Engineer: The target is a UBN2 domain-containing protein from fabids: MTIANNIKFTLLSTENQNAKDVLKLVEEKFHSANRALAGTLMAKLTTMKFDGSKSMQQYVLDMTNTTARLKSLGIIVDVSFLVQFIMNSLPTEYGAFHINYNVLKNKWNIDELSNKLIQEEEELKK

The starting nanobody, numbered sequentially along its chain, is: DVQLVESGGGLVQPGGSLRLSCAASESISSSYAMAWYRQGPGEQRELVAVIYSGGRTNYADSVKGRFTISRDNAKNMVYLLMSNLRPEDTAVYYCNRNQFAPWGQGTQVTVSS

In silico complex, binder last:
């Protein structure tokens, strides 16, 4: 059994403790570790900034890998929040891109946004 | 929605070569970047190579100089030529359009003596 080998069994055990009590303690420790990890991943997702040290393609992949980890912990990040996190993470040289996005009647979905960001990155490198 | 089918994987010895193919079910517009990704057991998917709409390419440091990405838009194909393969290149390889098209089944590459 591989129930979260990163969770320590720190039990002040007695010979009188029944199996249900032990399983409940294990579940509580596992849930606490998952809440801490989820908090760390959400903090990462909301504070990431694109600084050009990696390609836009890789940056977006790092964000979606983070959301995949959150999903495995039972936390679903809606795509509209992901679009918002990406837009908020862009440096000031993307100001015109921000303006173009904000004036759209029908906003890009994540696929269109990602493609437009990759195109903008190419234009800014000229 | 476009469907992507990867092929060309297999078992090779270290130092060997493979050419992966990605067939798209419909036109993979020349306005989109295309990329190869890979995922080892228990690992996250990682970007391997990108070919941009203008034809410029970019590679992960771990494969630079060994892998070559190319595309043939007329045939709706993307390729990855892998040379000087190493055991750490062992993974399932996937292609995608900006990672937001549905993922295919991938093609297994195993580098082992």
């Amino acid at each position: 059994m591989t129930i979260a080998n990163n969770i320590k069994f720190t039990l002040l055990s007695t010979e009188n403790q029944n199996a249900k009590d032990v399983l409940k303690l294990v579940e509580e420790k596992f849930h606490s570790a998952n809440r801490a990890l989820a908090g760390t991943l959400m903090a990462k997702l909301t504070t990431m900034k694109f600084d050009g040290s990696k390609s836009m393609q890789q940056y977006v992949l790092d964000m979606t890998n983070t959301t995949a980890r959150l999903k495995s912990l039972g936390i679903i990040v809606d795509v509209s929040f992901l679009v918002q996190f990406i837009m908020n993470s862009l440096p000031t040289e993307y100001g015109a891109f921000h303006i173009n996005y904000n004036v759209l009647k029908n906003k890009w979905n994540i696929d269109e946004l990602s493609n437009k960001l990759i195109q903008e990155e190419e234009e800014l490198k000229k | 929605d476009v469907q992507l089918v990867e092929s060309g994987g297999g078992l090779v010895q270290p130092g060997g070569s493979l050419r992966l193919s990605c067939a798209a079910s419909e036109s993979i517009s020349s306005s989109y970047a295309m990329a190869w990704y890979r995922q080892g057991p228990g690992e996250q998917r990682e970007l391997v190579a990108v070919i941009y709409s203008g034809g410029r390419t970019n590679y992960a440091d771990s494969v630079k100089g060994r892998f070559t990405i190319s595309r043939d838009n007329a045939k709706n194909m993307v390729y990855l030529l892998m040379s000087n393969l190493r055991p750490e290149d062992t993974a399932v390889y996937y292609c995608n359009r900006n990672q937001f098209a549905p993922w295919g089944q991938g093609t297994q590459v195993t580098v082992s003596s």

Analyst: All structures and binding effects here are model predictions, not experimental findings.

Engineer: Is the R97N variant worth synthesizing for tighter binding?

Analyst: No, it probably binds far worse. R97 in the binder's CDR3 forms a salt bridge with target D111. Asparagine is shorter and neutral, and losing that charge pairing may be why the model cannot place the variant reliably.

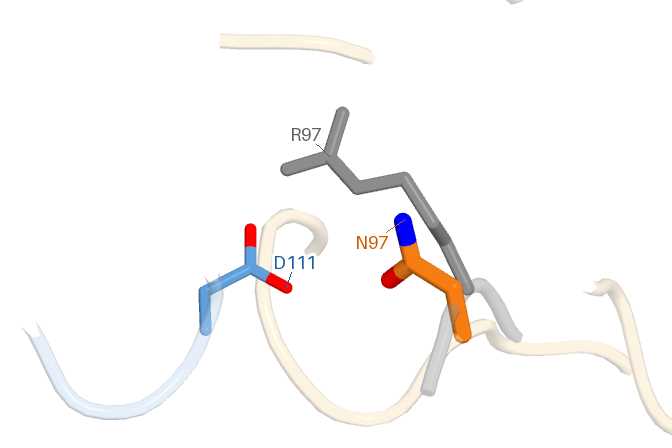
R97N overlaid on the earlier pose near D111, with the old side chain gray, the new one orange and target residues blue. Throughout, dashed lines are the polar contacts of just the one model drawn; some don't hold up in repeat predictions, and the text doesn't count them.

Engineer: How would you classify the effect of V50T on binding?

Analyst: Increased, in the prediction, so it becomes the current lead. V50 in CDR2 rests against target Q57. Threonine keeps that contact and adds a hydrogen bond, so a hydroxyl on a similar shape seems to suit this polar neighbor.

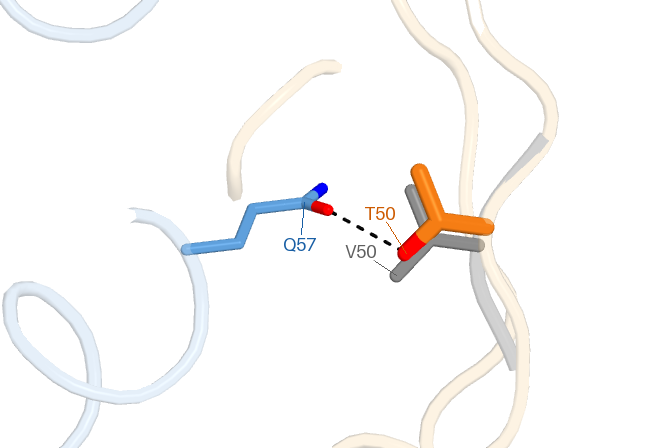
V50T beside target Q57.

Engineer: Does T50H+R97N tighten or loosen the modelled complex?

Analyst: It loosens it greatly, leaving no dependable pose. Histidine replaces the threonine bonded to target Q57, but R97N is already damaging alone, so histidine's own effect is unknown.

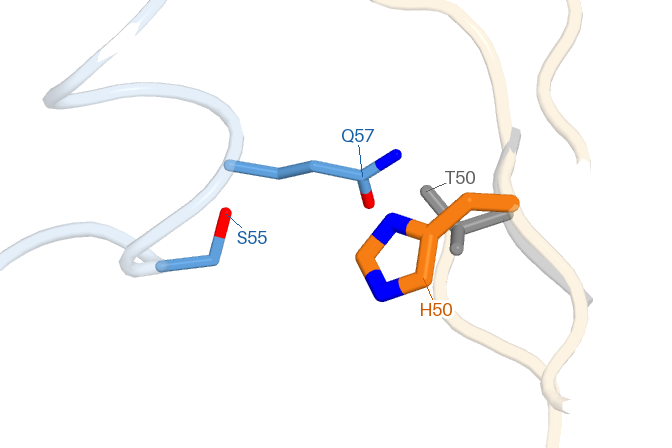
T50H overlaid on the earlier pose near target S55 and Q57.

Engineer: Is S31R+F100L worth making?

Analyst: No, predicted binding is far worse, with no clear placement. In the current lead, the backbone of S31 in CDR1 bonds to target N115 and Q119, while F100 in CDR3 nestles among target V60, T64, I110, D111 and S114. Either change could be responsible.

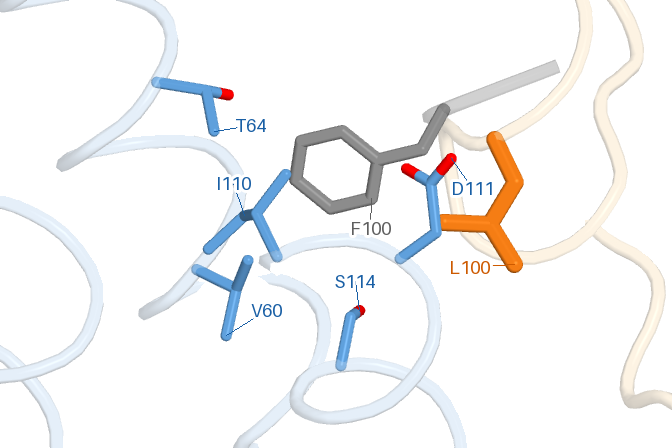
F100L among target V60, T64, I110, D111 and S114.

Engineer: Does F100H increase binding, decrease it or leave it unchanged?

Analyst: Predicted binding decreases sharply, and the pose becomes uncertain. Histidine keeps a ring, but a smaller, more polar one, probably a poor match for greasy target V60 and I110.

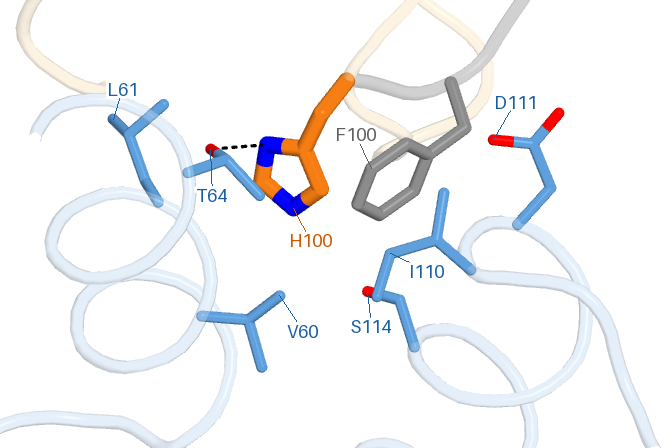
F100H near target V60, T64 and I110.

Engineer: What does N98R do to the modelled complex?

Analyst: It loosens it severely. N98 in CDR3 hydrogen-bonds to target N115 and touches I118. Arginine may be too long for that space, though without a trustworthy pose this is only an inference.

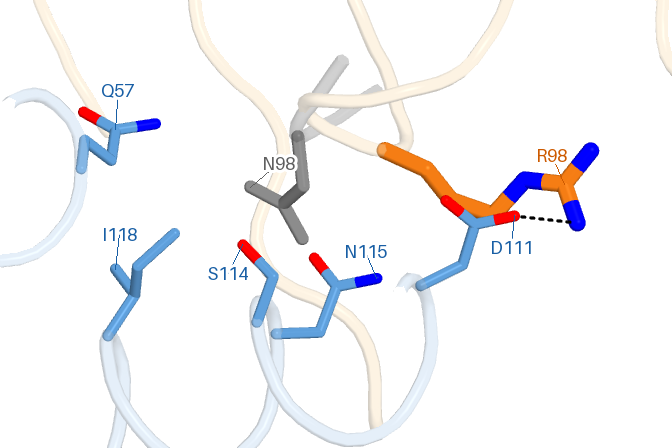
N98R near target D111, N115 and I118.

Engineer: Would F100A be worth synthesizing?

Analyst: No, it is expected to bind far worse, and no settled pose emerges. Alanine removes the whole ring, presumably leaving a gap between target V60, T64 and I110.

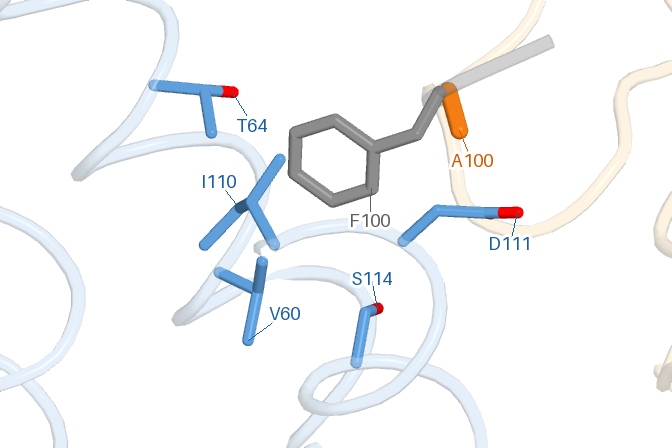
F100A near target V60, T64 and I110.

Engineer: How do you classify R97Y+Q99F?

Analyst: As a large predicted decrease, with the binder's position unresolved. Tyrosine cannot form the salt bridge to target D111. Q99 in CDR3 lies against target V60 and L61 and hydrogen-bonds to T64, a bond phenylalanine's side chain cannot make. The two losses cannot be separated here.

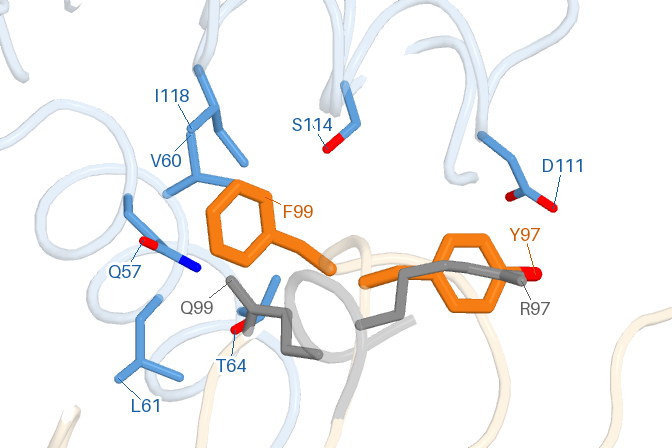
R97Y+Q99F near target V60, L61, T64 and D111.

Engineer: Does F100L alone tighten or loosen the complex?

Analyst: It loosens the modelled complex greatly, again without a credible pose, so the earlier pair's drop need not involve S31R. Leucine is hydrophobic, which suggests that the patch around target V60 and I110 also needs the ring's size and flat shape.

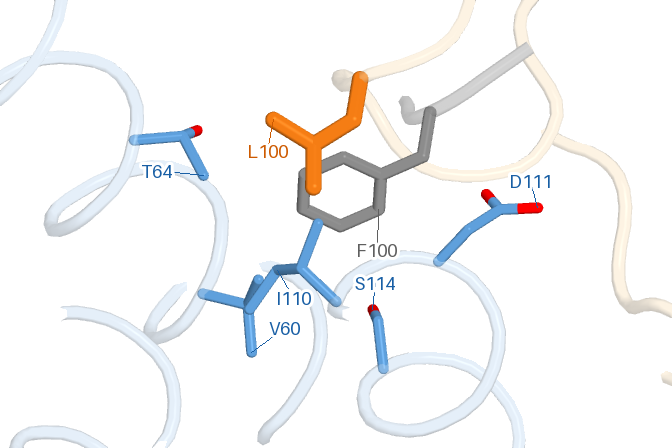
F100L beside target V60, T64 and I110.

Engineer: Is N58D a candidate for synthesis?

Analyst: Yes, predicted binding improves, and it joins V50T in the current lead. N58 in CDR2 only grazes target S55, and the aspartate has no persistent contact, so local contacts do not explain the gain. The effect may be indirect: binder Y37 gains a hydrogen bond to target Q57, and binder Q99 gains one to that residue's backbone.

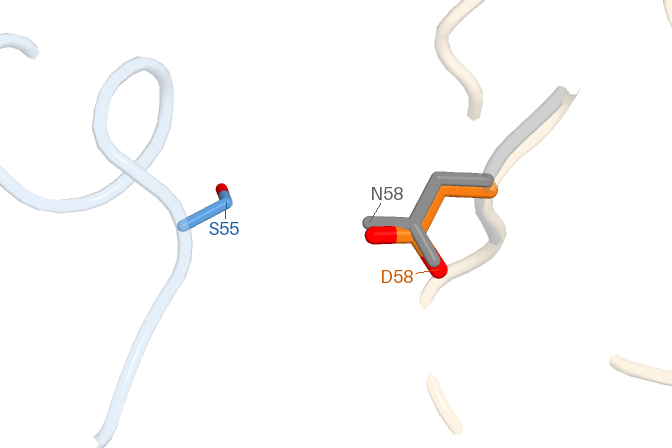
N58D near target S55.

Engineer: Is binding increased, decreased or unchanged with Y32N+Q99S?

Analyst: Increased in the model, and both changes enter the current lead. Y32 in CDR1 simply leans on target N115, whereas asparagine hydrogen-bonds to it through side chain and backbone and also touches I118 and Q119. The smaller serine at 99 still reaches target Q57, V60 and L61, and bonds to T64 through its backbone.

Binder N98 also gains a bond to target D111 while losing its packing against N115 and I118. The richer polar network may help, but neither change can be credited alone.

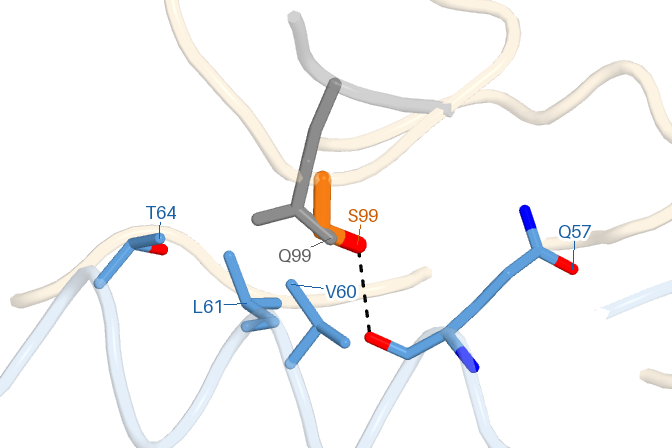
Q99S near target Q57, V60, L61 and T64.

Engineer: Does Y52L make the modelled complex tighter or looser?

Analyst: Looser, so tyrosine stays. Y52 in CDR2 spans target I118 and E122, while leucine reaches only E122. Binder N32 loses touch with I118 too. The broad ring probably covers this hydrophobic spot on the helix better.

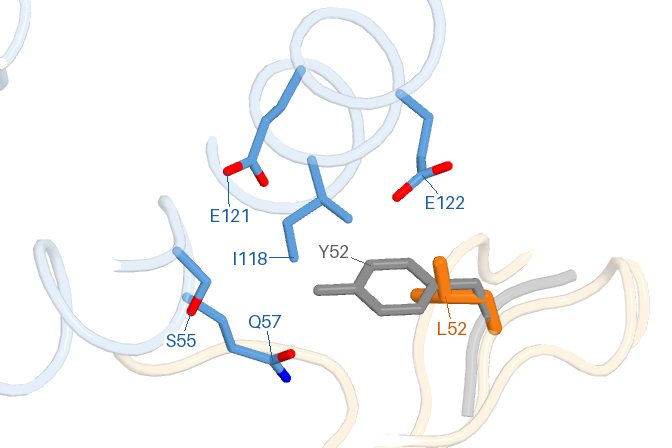
Y52L near target I118 and E122.

Engineer: Is S31N worth making for tighter binding?

Analyst: Yes, it is predicted to bind better and becomes the current lead. S31 by now only brushes target N115, whereas N31 bonds to target Q119 through its backbone. Binder S30 and N32 give up backbone bonds with N115, but R97 adds contacts with target Q57 and N115, and N98 bonds to the backbone of D111. Since the new bond at 31 does not use the side chain, the benefit may come from the loops resettling.

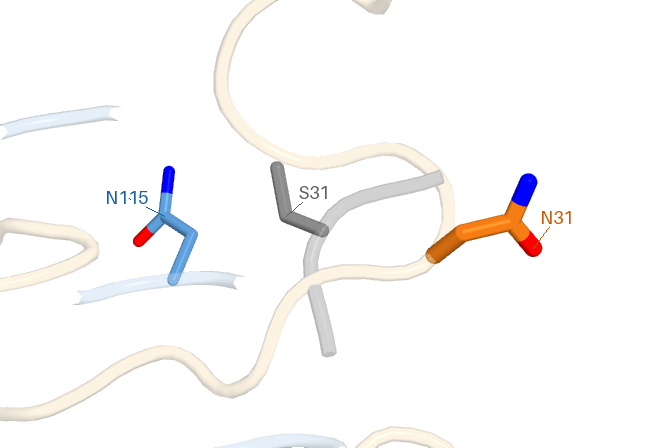
S31N near target N115.

Engineer: Which way does N32D+R97E move binding?

Analyst: Steeply down in the prediction, with no reliable pose. Aspartate replaces the asparagine bonded to target Q119, and glutamate puts a negative charge where arginine pairs with target D111. Repulsion there is plausible, though neither change is isolated.

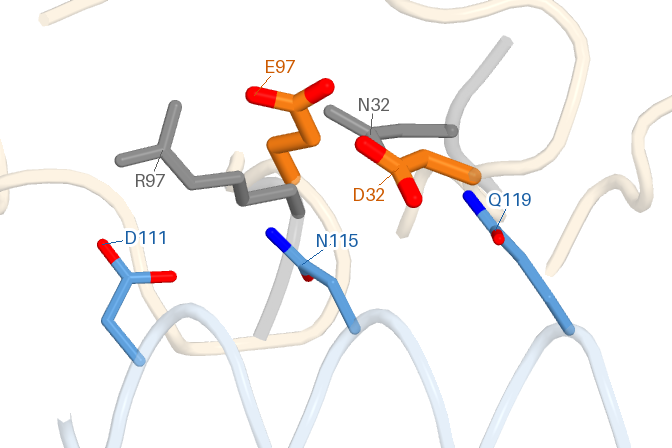
N32D+R97E overlaid on the earlier pose near target D111, N115 and Q119.

Engineer: Does S99F tighten or loosen the complex?

Analyst: It loosens the modelled complex drastically, and its geometry is uncertain. S99 hydrogen-bonds to target T64 and the backbone of V60, close against L61. Phenylalanine lacks a polar group and probably crowds that helix.

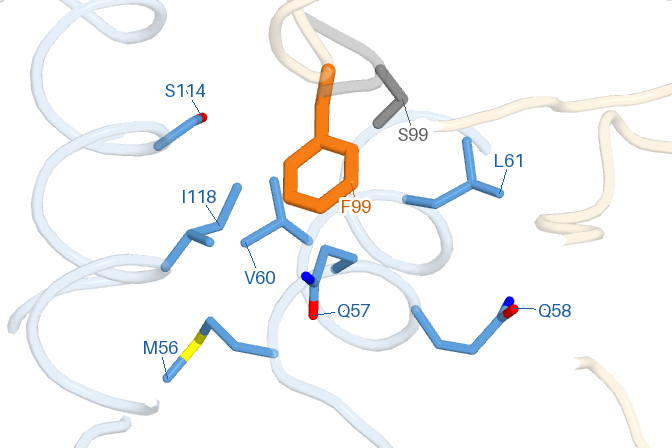
S99F near target Q57, V60 and L61.

Engineer: Should F100Y be synthesized?

Analyst: No, it probably binds far worse. In the current lead, F100 sits among target V60, M63, T64, L82 and I110. Tyrosine retains only I110, and binder S99 loses its bonds to V60 and T64. This largely nonpolar pocket seems unable to accommodate the extra hydroxyl.

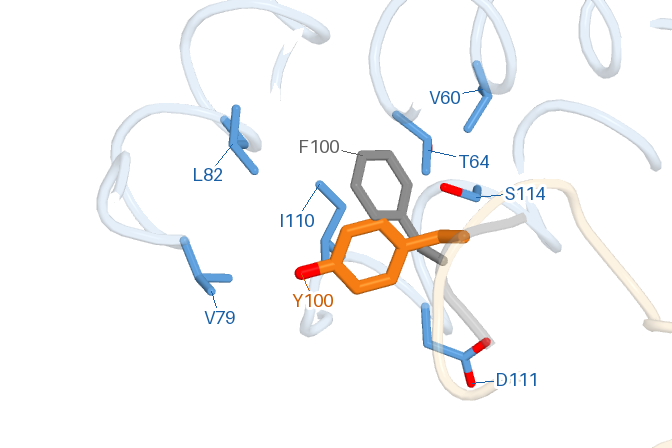
F100Y near target V60, T64, L82 and I110.

Engineer: How would you classify N32H+F100Q?

Analyst: Predicted binding is greatly decreased. Histidine trades the hydrogen bond to target Q119 for contact with N115. Glutamine bonds to target S114 but, of the pocket residues, keeps only I110. That loss fits the other results at 100, although histidine may contribute.

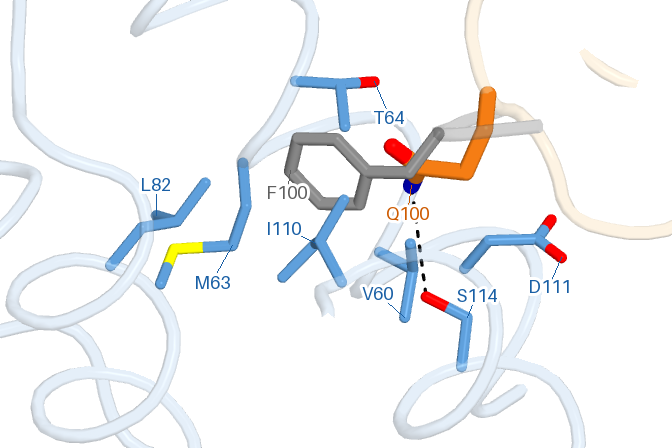
F100Q near target V60, L82, I110 and S114.

Engineer: Is the modelled complex tighter or looser with S99D+A101S?

Analyst: Much looser, with no convincing placement. A101 in CDR3 makes only glancing contact with target D111. Aspartate at 99 would put a charge beside nonpolar target V60 and L61, a possible cost, but the two changes are not separated.

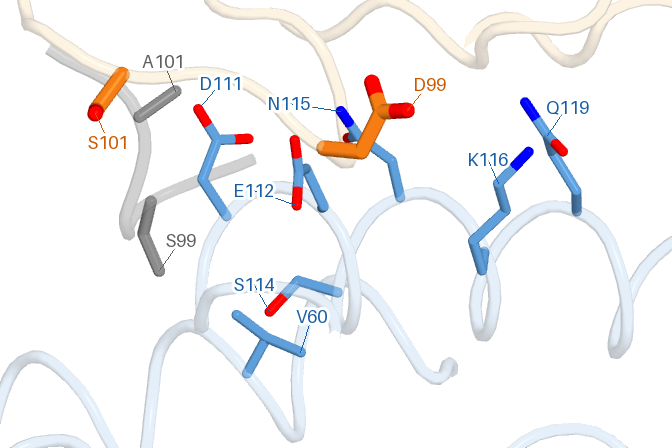
S99D+A101S overlaid on the earlier pose near target V60, D111 and N115.

Engineer: Which design is best overall?

Analyst: The one carrying S31N+Y32N+V50T+N58D+Q99S, which is predicted to bind far better than the start, with a confidently modelled interface: DVQLVESGGGLVQPGGSLRLSCAASESISSNNAMAWYRQGPGEQRELVATIYSGGRTDYADSVKGRFTISRDNAKNMVYLLMSNLRPEDTAVYYCNRNSFAPWGQGTQVTVSS

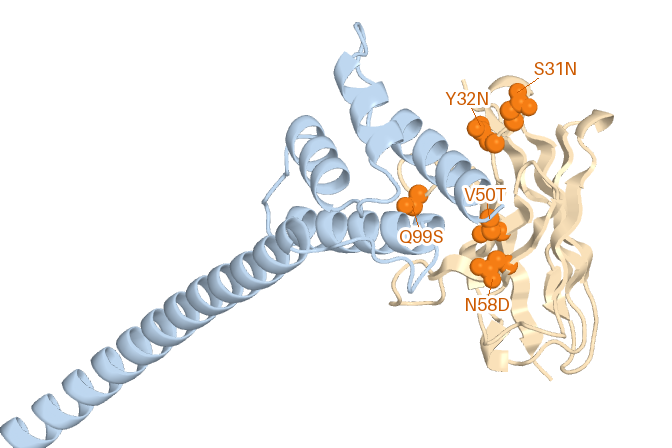
The final complex, with the target pale blue, the binder pale orange and the changed side chains as orange spheres.

Engineer: What does this target want from a binder?

Analyst: The predictions favor a CDR3 anchored on the target's helices: phenylalanine at 100 in the pocket of V60, M63, L82 and I110, arginine at 97 paired with D111, and asparagine at 98 bonding to D111 and N115. At 99, a polar, uncharged residue such as serine fits beside target T64.

Around that core, they favor tyrosine at 52 over target I118, asparagines at 31 and 32 near target Q119, threonine at 50 and aspartate at 58, though the last two have no direct contact in the final model. Binder framework residues Y37, Q44, R45 and L47 add contacts along the target helix from Q57 to N65.

The predictions argue against shrinking the ring at 100 or making it polar, removing the positive charge at 97, placing arginine at 98 or phenylalanine at 99, and trading the ring at 52 for leucine.